# Fitting an antibody to BhsA

One valine on a β-strand of BhsA, the multiple stress resistance protein of Enterobacterales, meets both chains of our starting antibody Fv. Its backbone hydrogen-bonds to the heavy chain while the light chain rests against it. All structures and binding effects here are inferred by computation, not measured.

Target: MAATQIQQNESVGLNEIGVISANNAGTLADLENVLAQKAEAAGAKSFLITSATGNNKIHGTAVIYR

Starting antibody: VH: QVQLQESGPGLVKPSETLSLTCTVSGGSISSSGSYWGWIRQPPGKGLEWIGSIHDGEYTDYNPSLKSRVTISVDTSKNQFSLKMNSMTAADTAVYYCARQGGRYVGGIPFYIGGLFDYWGQGTLVTVSS VL: QSALTQPPSVSGAPGQRVAISCTGSSANTGRKILIHWYQQLPRTAPKLLIYGNNKRPSGVPDRFSGSQSGTSASLVITGLQPEDEADYFCQSFDVSSNSIVFGTGTKVTVL

This is the structural model for those sequences.
């Protein structure tokens, strides 16, 4: 099951396990899906997007949690 | 093993632009999932992240420096570069390039908190009249 | 602006145990941090020493260990050796500024 996107207030008490990024996403939804897949592959249960920039070539970063 | 080496001028006049280049060997700078950063250290002081470039194109910058920093890639030379405008004496520092390391999990690049696993030797840049 | 505070210096005799703290300024938010540690020998570039709070890369002696509790982390050196005399920096990711942040640095002196 793909990792769950959370908001910052939902990260309280969770263990950070890394920072991930995704590039070249066509839409925000595509970015979110790629980040969720990367988070799941890293063993995370949830991820918090910390940036998303661009229009047709979106770059995004997220902190991942266990 | 990946190796990194900084090159560029050791002396820059105030208000001018610093231009540094990092040459990478033992790996391709533009491969998917490749992340490369610049870090600086004023003499006798701590480390400050300047910015990173991802997949040869996508950049993240330290917000305190973002207005005057540009990181770019020259894939034909396997190099990435730092330009920093409006240099002052406070910018005197050793400048390092580094690989932002991680591991693959299931073929997807993964970073553990944005760590830096390989560093160049550093180059001192002095800002002086 | 540094979110990670370290003691400026610690010292010990050969064979002793020293500990270096790394404390985040957002300790009251309840978020647990992920810390990496770097060793910087005199006149050299930093080298990754501990990652993911407590994991050692290949080639790092087991006398170096790391731990994390809440927004604070610790690097411990047991059996202190003369070659451990160096500066040590912690590093984390600051969610609010989307930035990589290094600690203030600790000089370890071997007496």
């Amino acid at each position: 099951m793909a990792a769950t996107q959370i908001q910052q207030n939902e990260s309280v008490g969770l263990n950070e396990i890394g920072v991930i990024s995704a590039n070249n996403a066509g839409t925000l939804a595509d970015l979110e899906n790629v980040l969720a897949q990367k988070a799941e592959a890293a063993g995370a249960k949830s991820f918090l997007i910390t940036s998303a920039t661009g229009n047709n070539k979106i770059h995004g970063t997220a902190v991942i949690y266990r | 093993q990946v190796q990194l080496q900084e090159s560029g001028p050791g002396l820059v006049k105030p208000s001018e632009t610093l231009s540094l280049t990092c040459t990478v060997s033992g790996g391709s700078i533009s491969s998917s999932g490749s992340y490369w950063g610049w870090i600086r250290q004023p003499p006798g002081k701590g480390l400050e992240w300047i910015g990173s470039i991802h997949d040869g194109e996508y950049t993240d910058y330290n917000p305190s420096l973002k207005s005057r920093v540009t990181i770019s890639v020259d894939t034909s030379k396997n190099q990435f570069s730092l330009k920093m405008n409006s240099m002052t004496a406070a910018d005197t520092a050793v400048y390092y390039c580094a690989r932002q390391g991680g591991r693959y999990v299931g073929g997807i690049p993964f970073y553990i908190g944005g760590l830096f696993d390989y560093w160049g030797q550093g180059t001192l840049v002095t800002v002086s009249s | 602006q540094s979110a990670l505070t370290q003691p400026p210096s610690v010292s010990g005799a050969p064979g002793q145990r020293v500990a270096i703290s790394c404390t985040g300024s957002s300790a009251n938010t309840g978020r647990k941090i992920l810390i990496h540690w770097y060793q910087q020998l005199p006149r050299t570039a930093p080298k990754l020493l501990i990652y993911g709070n407590n994991k050692r890369p290949s080639g790092v002696p087991d006398r170096f260990s790391g731990s994390q509790s809440g927004t604070s982390a610790s690097l411990v050196i047991t059996g202190l050796q003369p070659e451990d005399e160096a500066d040590y920096f912690c590093q984390s990711f600051d969610v609010s500024s989307n930035s990589i942040v290094f600690g203030t640095g600790t000089k370890v002196t071997v007496l």

That valine is Val19. Numbering is sequential along each chain. Antibody residues are marked heavy-chain or light-chain, and unmarked residues belong to BhsA. Each step edits the baseline, the best design so far.

Step 1. What comes of changing heavy-chain phenylalanine 110 to valine, heavy-chain isoleucine 112 to leucine and light-chain lysine 32 to arginine? Result: predicted binding is improved, and all three edits enter the baseline. The new valine keeps Ile64 and trades Ala42 for Ile17 and Gly18, while the leucine remains peripheral. The arginine adds backbone hydrogen bonds with Leu14 and Glu16. Together these changes may outweigh losses elsewhere, including a salt bridge to Lys57.

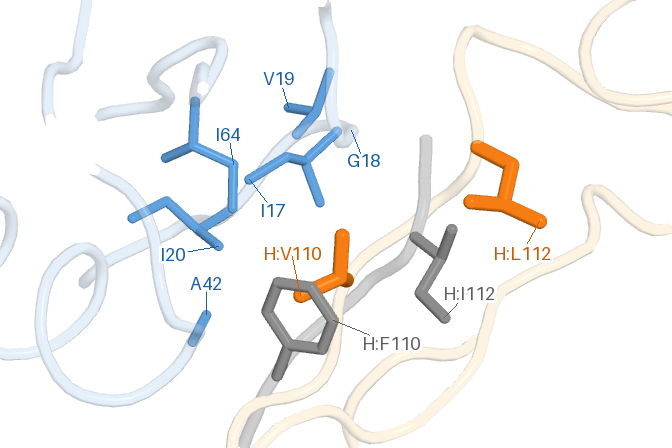
Heavy-chain phenylalanine 110 to valine and isoleucine 112 to leucine near Ile17 and Ile64, with old side chains gray, new ones orange and target residues blue. Dashes in these pictures mark polar contacts in a single prediction; the discussion ignores those that don't recur across predictions.

Step 2. What about heavy-chain histidine 54 to glutamine with light-chain valine 95 to isoleucine? Result: the pair comes out far behind in the prediction. The histidine hydrogen-bonds to His59, and the valine nestles among Gln8, Leu48, Thr50 and Val63. The variant has no reliable pose, so a lost bond or crowding by isoleucine is only a guess.

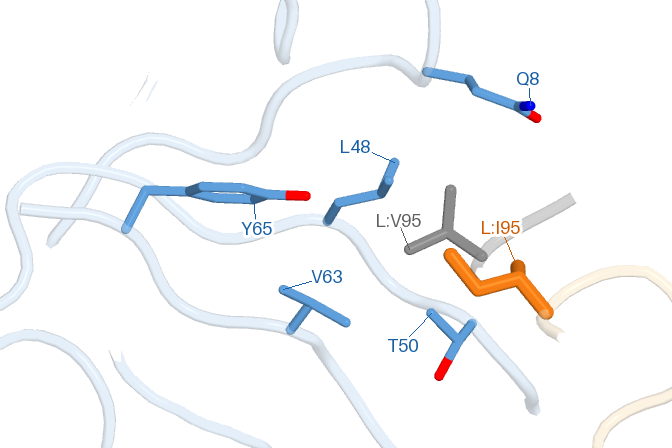
Light-chain valine 95 to isoleucine among Gln8, Leu48, Thr50 and Val63.

Step 3. How does heavy-chain proline 109 to leucine fare? Result: predicted binding is essentially unchanged, and the baseline keeps proline. Either residue only grazes Val19 and Ile20, which suggests this side chain contributes little.

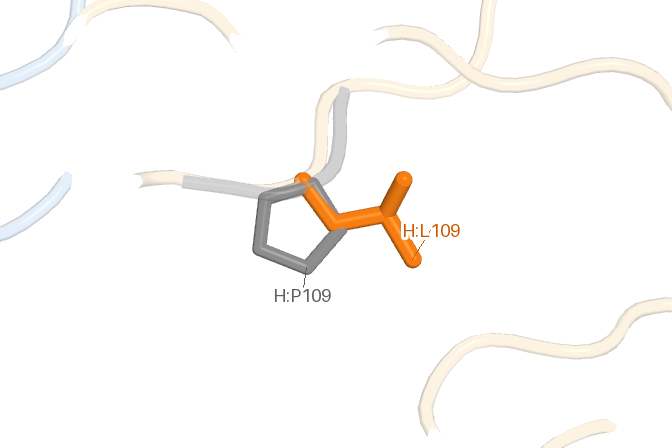
Heavy-chain proline 109 to leucine, with no target residue near enough to draw.

Step 4. What if we change heavy-chain isoleucine 108 to threonine, heavy-chain valine 110 to alanine and light-chain valine 95 to asparagine? Result: a large predicted loss, with no dependable placement on BhsA. The original side chains cover, respectively, the helix at Lys38 and Ala41, the Ile17 and Ile64 patch, and the surface around Leu48. Smaller or more polar replacements probably sacrifice hydrophobic packing.

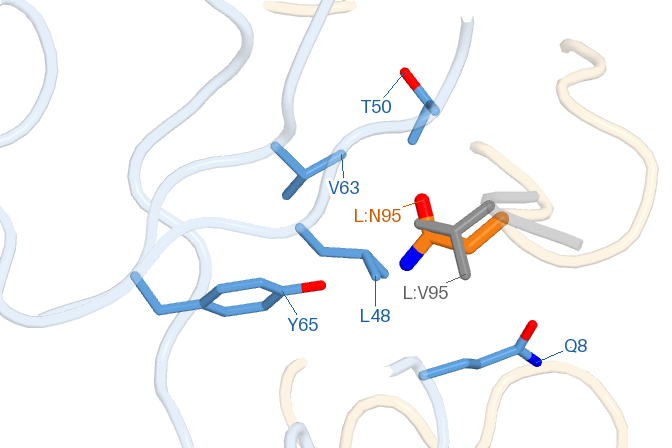
Light-chain valine 95 to asparagine, laid onto the baseline pose near Leu48 and Val63.

Step 5. What follows from heavy-chain histidine 54 to tyrosine, heavy-chain valine 110 to phenylalanine and light-chain isoleucine 33 to leucine? Result: the variant is predicted to bind much worse. Tyrosine still touches His59 but lacks histidine's hydrogen bond. Phenylalanine reaches Ile20 and Ala42 while leaving Ile17, and leucine skims Glu16 as isoleucine does. Either heavy-chain edit could be responsible, but neither is tested alone.

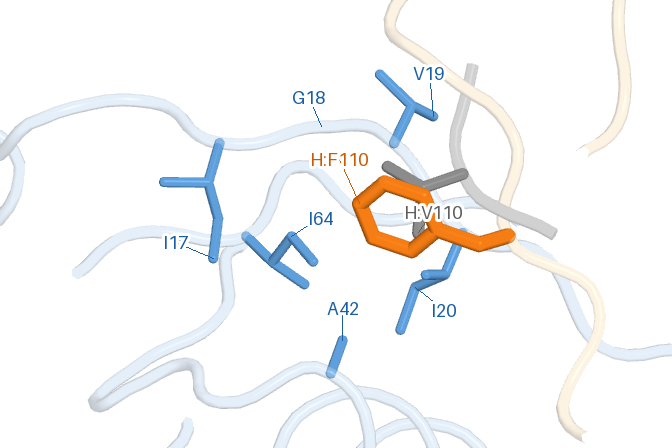
Heavy-chain valine 110 to phenylalanine beside Ile17, Ile20, Ala42 and Ile64.

Step 6. How about heavy-chain valine 110 to glutamine and light-chain glycine 30 to aspartate? Result: predicted binding is sharply reduced, and the pose is uncertain. Glutamine would bring a polar amide to the greasy Ile17 and Ile64 patch. The glycine bonds to Gly13 backbone to backbone, an arrangement that a charged side chain might disturb.

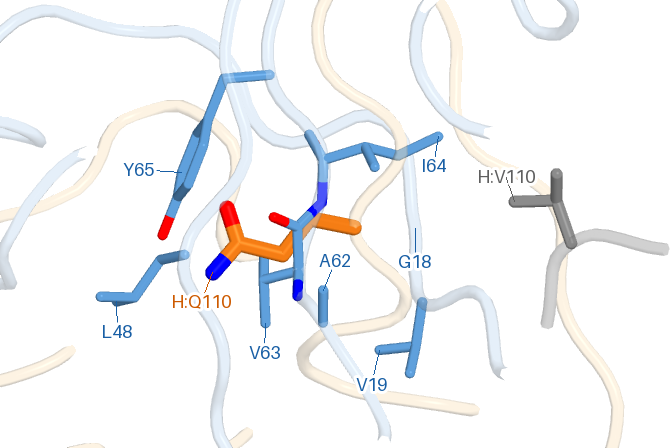
Heavy-chain valine 110 to glutamine, laid onto the baseline pose near Gly18 and Ile64.

Step 7. What does light-chain phenylalanine 93 to leucine do? Result: it is predicted to improve binding and joins the baseline. The ring lies against Val63, whereas leucine only brushes Val19 and Val63, and some packing elsewhere disappears too. The smaller side chain earns the credit, but the contacts do not explain why.

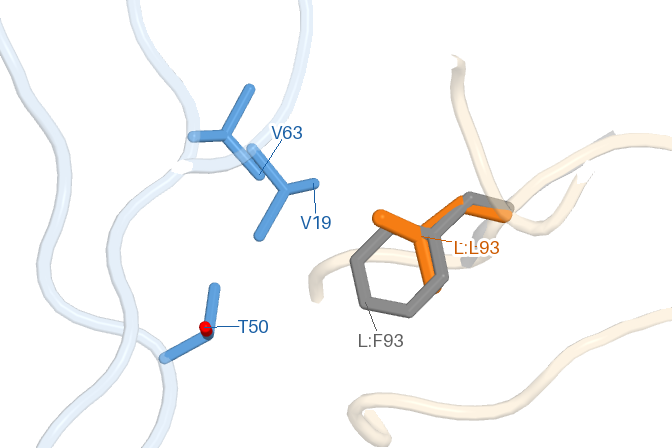
Light-chain phenylalanine 93 to leucine beside Val19, Thr50 and Val63.

Step 8. What happens with heavy-chain glycine 106 to leucine, isoleucine 108 to arginine and proline 109 to valine? Result: this trio is predicted to impair binding severely, leaving no trustworthy pose. The glycine and proline hardly reach BhsA, but the isoleucine leans on Lys38 and Ala41. Arginine there might be repelled by Lys38, and replacing the other two could reshape the loop.

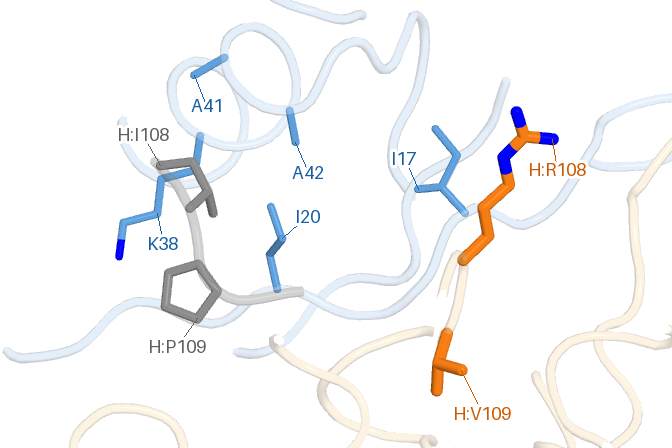
Heavy-chain isoleucine 108 to arginine and proline 109 to valine, laid onto the baseline pose near Ile20, Lys38 and Ala41.

Step 9. Where do light-chain isoleucine 33 to serine and serine 96 to leucine lead? Result: the pair comes out ahead in the prediction, and both edits are carried forward. Before and after, these positions make only glancing contact with Glu16 and Gln8, respectively, and light-chain Val95 loses its packing against Gln8. The contacts offer no clear reason for the gain.

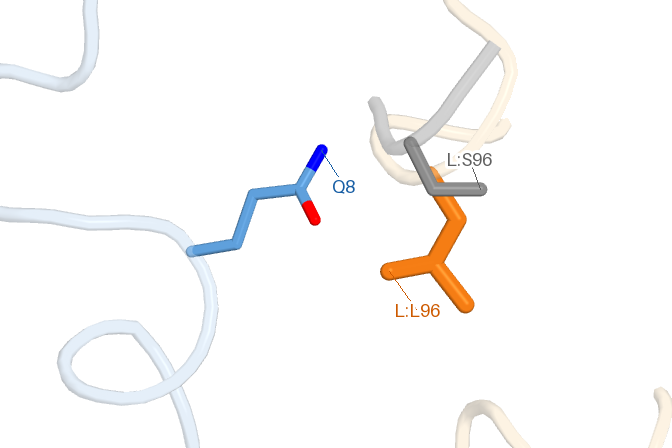
Light-chain serine 96 to leucine beside Gln8.

Step 10. What about heavy-chain tyrosine 58 to glutamate with light-chain arginine 32 to glutamine? Result: predicted binding is greatly reduced. In the baseline, the tyrosine lies against Asn23 and His59, while the arginine follows the loop from Gly13 to Glu16 and hydrogen-bonds to Asn15. Either hold could weaken, though the variant cannot be placed well enough to tell.

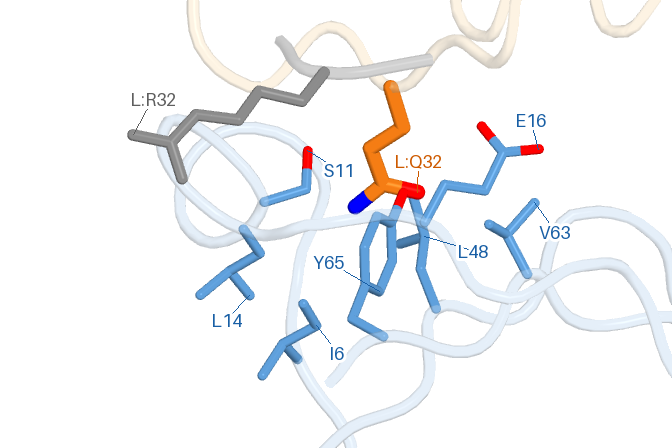
Light-chain arginine 32 to glutamine, laid onto the baseline pose near Leu14 and Glu16.

Step 11. How do heavy-chain glycine 106 to isoleucine and light-chain asparagine 98 to methionine fare? Result: they fall far behind in the prediction, without a settled pose. The glycine sits just within reach of Ala41, and the asparagine of Thr50 and Ser51. Such faint contacts explain little, though the heavy-chain loop may need glycine's compactness or flexibility.

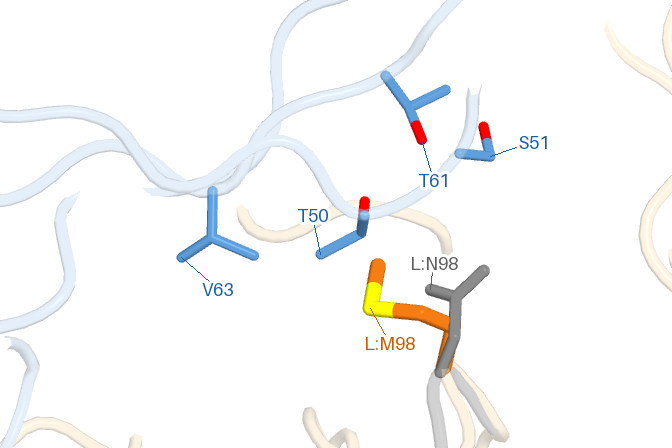
Light-chain asparagine 98 to methionine, laid onto the baseline pose near Thr50 and Ser51.

Step 12. What if we change heavy-chain tyrosine 58 to leucine and light-chain asparagine 98 to valine? Result: the design is predicted to bind worse. The valine gains packing against Thr50, but the leucine keeps only His59 and gives up Asn23. Heavy-chain His54 also loses its packing against His59, hinting that the broad tyrosine ring supports this corner.

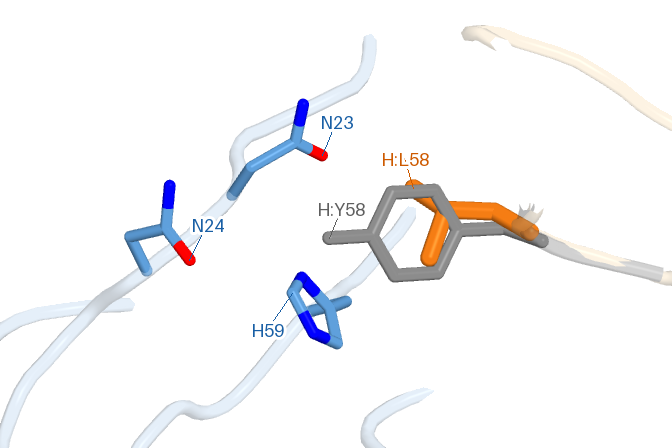
Heavy-chain tyrosine 58 to leucine beside Asn23, Asn24 and His59.

Step 13. What is the effect of heavy-chain valine 105 to threonine? Result: a large predicted loss from a single edit, with no convincing pose. The valine rests on Ala42. Threonine has nearly the same shape but swaps a methyl for a hydroxyl, so this contact probably needs to stay nonpolar.

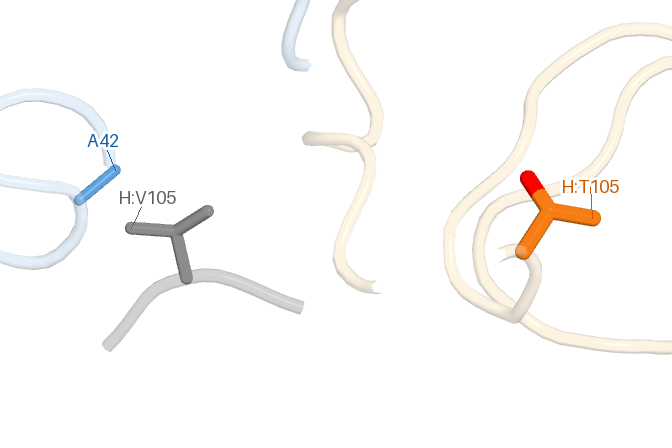
Heavy-chain valine 105 to threonine, laid onto the baseline pose beside Ala42.

Step 14. What comes of heavy-chain glycine 106 to valine, light-chain glycine 30 to leucine and light-chain leucine 34 to glutamate? Result: the combination is predicted to bind far worse, and its placement is unresolved. Glutamate replaces a leucine that touches Glu16, potentially pairing two negative charges. Losing the glycines could also strain the antibody loops facing Ala41 and Gly13.

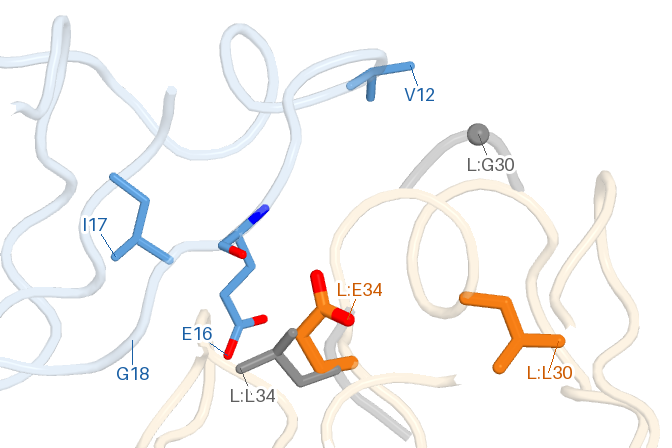
Light-chain leucine 34 to glutamate and glycine 30 to leucine, laid onto the baseline pose near Val12 and Glu16.

Step 15. How about heavy-chain valine 105 to glutamine, heavy-chain glycine 106 to phenylalanine and light-chain leucine 96 to phenylalanine? Result: predicted binding is strongly reduced. Glutamine keeps the Ala42 contact, and the new rings settle against Ala42 and Gln8, so lost contacts are not the explanation. Polarity beside Ala42 or the missing glycine may cost more than the rings add.

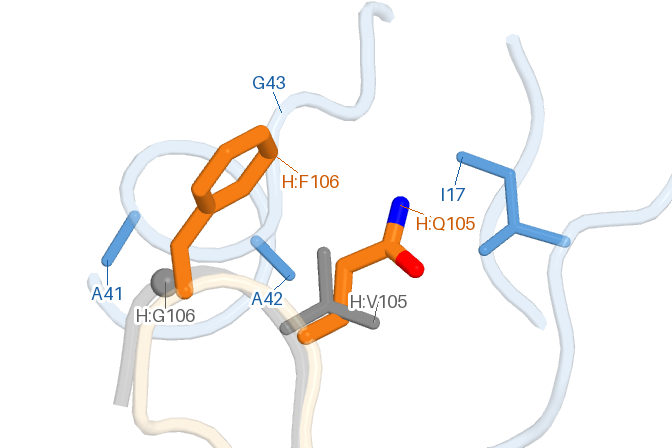
Heavy-chain valine 105 to glutamine and glycine 106 to phenylalanine near Ala41 and Ala42.

Step 16. What happens with light-chain threonine 29 to isoleucine, arginine 32 to serine and leucine 93 to phenylalanine? Result: a steep predicted loss. Isoleucine loses threonine's faint touch on Val12. Serine bonds to the Leu14 backbone but gives up arginine's wider hold, and the neighbouring backbone bond to Gly13 disappears. Phenylalanine regains Val63 yet reverses step 7, so several edits may contribute.

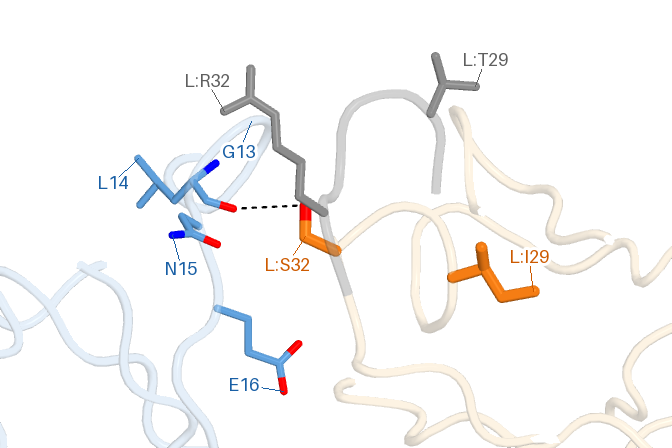
Light-chain arginine 32 to serine and threonine 29 to isoleucine beside Gly13, Leu14, Asn15 and Glu16.

The best design combines the edits of steps 1, 7 and 9 and is predicted to bind far better than the start, with a confidently modelled interface.

Final antibody: VH: QVQLQESGPGLVKPSETLSLTCTVSGGSISSSGSYWGWIRQPPGKGLEWIGSIHDGEYTDYNPSLKSRVTISVDTSKNQFSLKMNSMTAADTAVYYCARQGGRYVGGIPVYLGGLFDYWGQGTLVTVSS VL: QSALTQPPSVSGAPGQRVAISCTGSSANTGRRSLIHWYQQLPRTAPKLLIYGNNKRPSGVPDRFSGSQSGTSASLVITGLQPEDEADYFCQSLDVLSNSIVFGTGTKVTVL

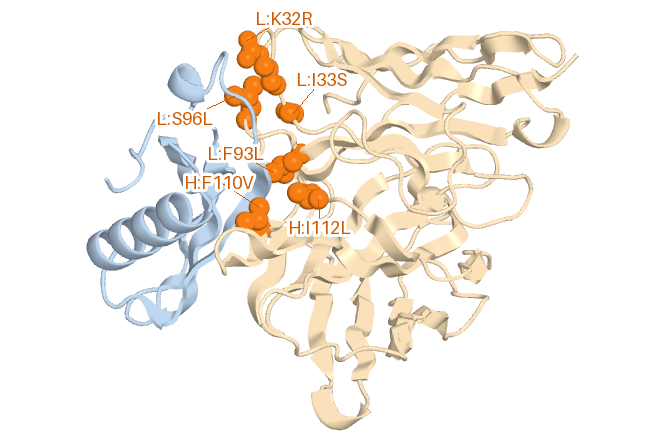
The final complex, with BhsA pale blue, the antibody pale orange and side chains that differ from the start as orange spheres.

What does BhsA want from a binder? The predictions favor modest nonpolar side chains on its helix and nearby strands: heavy-chain Val105 on Ala42, heavy-chain Ile108 on Lys38 and Ala41, and heavy-chain Val110 on Ile17, Gly18 and Ile64. Backbone hydrogen bonds join heavy-chain Tyr111 to Val19, light-chain Gly30 to Gly13 and light-chain Arg32 to Glu16. Around Asn23 and His59, the favored pairing is a hydrogen-bonding histidine and an aromatic tyrosine at heavy-chain positions 54 and 58. Light-chain Val95 covers Leu48, and leucine is preferred to phenylalanine at light-chain position 93.

The predictions argue most directly against polarity at heavy-chain position 105. More tentatively, since these edits come in groups, they disfavor polar groups on the other hydrophobic contacts, like charges beside Lys38 or Glu16, shortening light-chain Arg32, and replacing heavy-chain Gly106 or light-chain Gly30.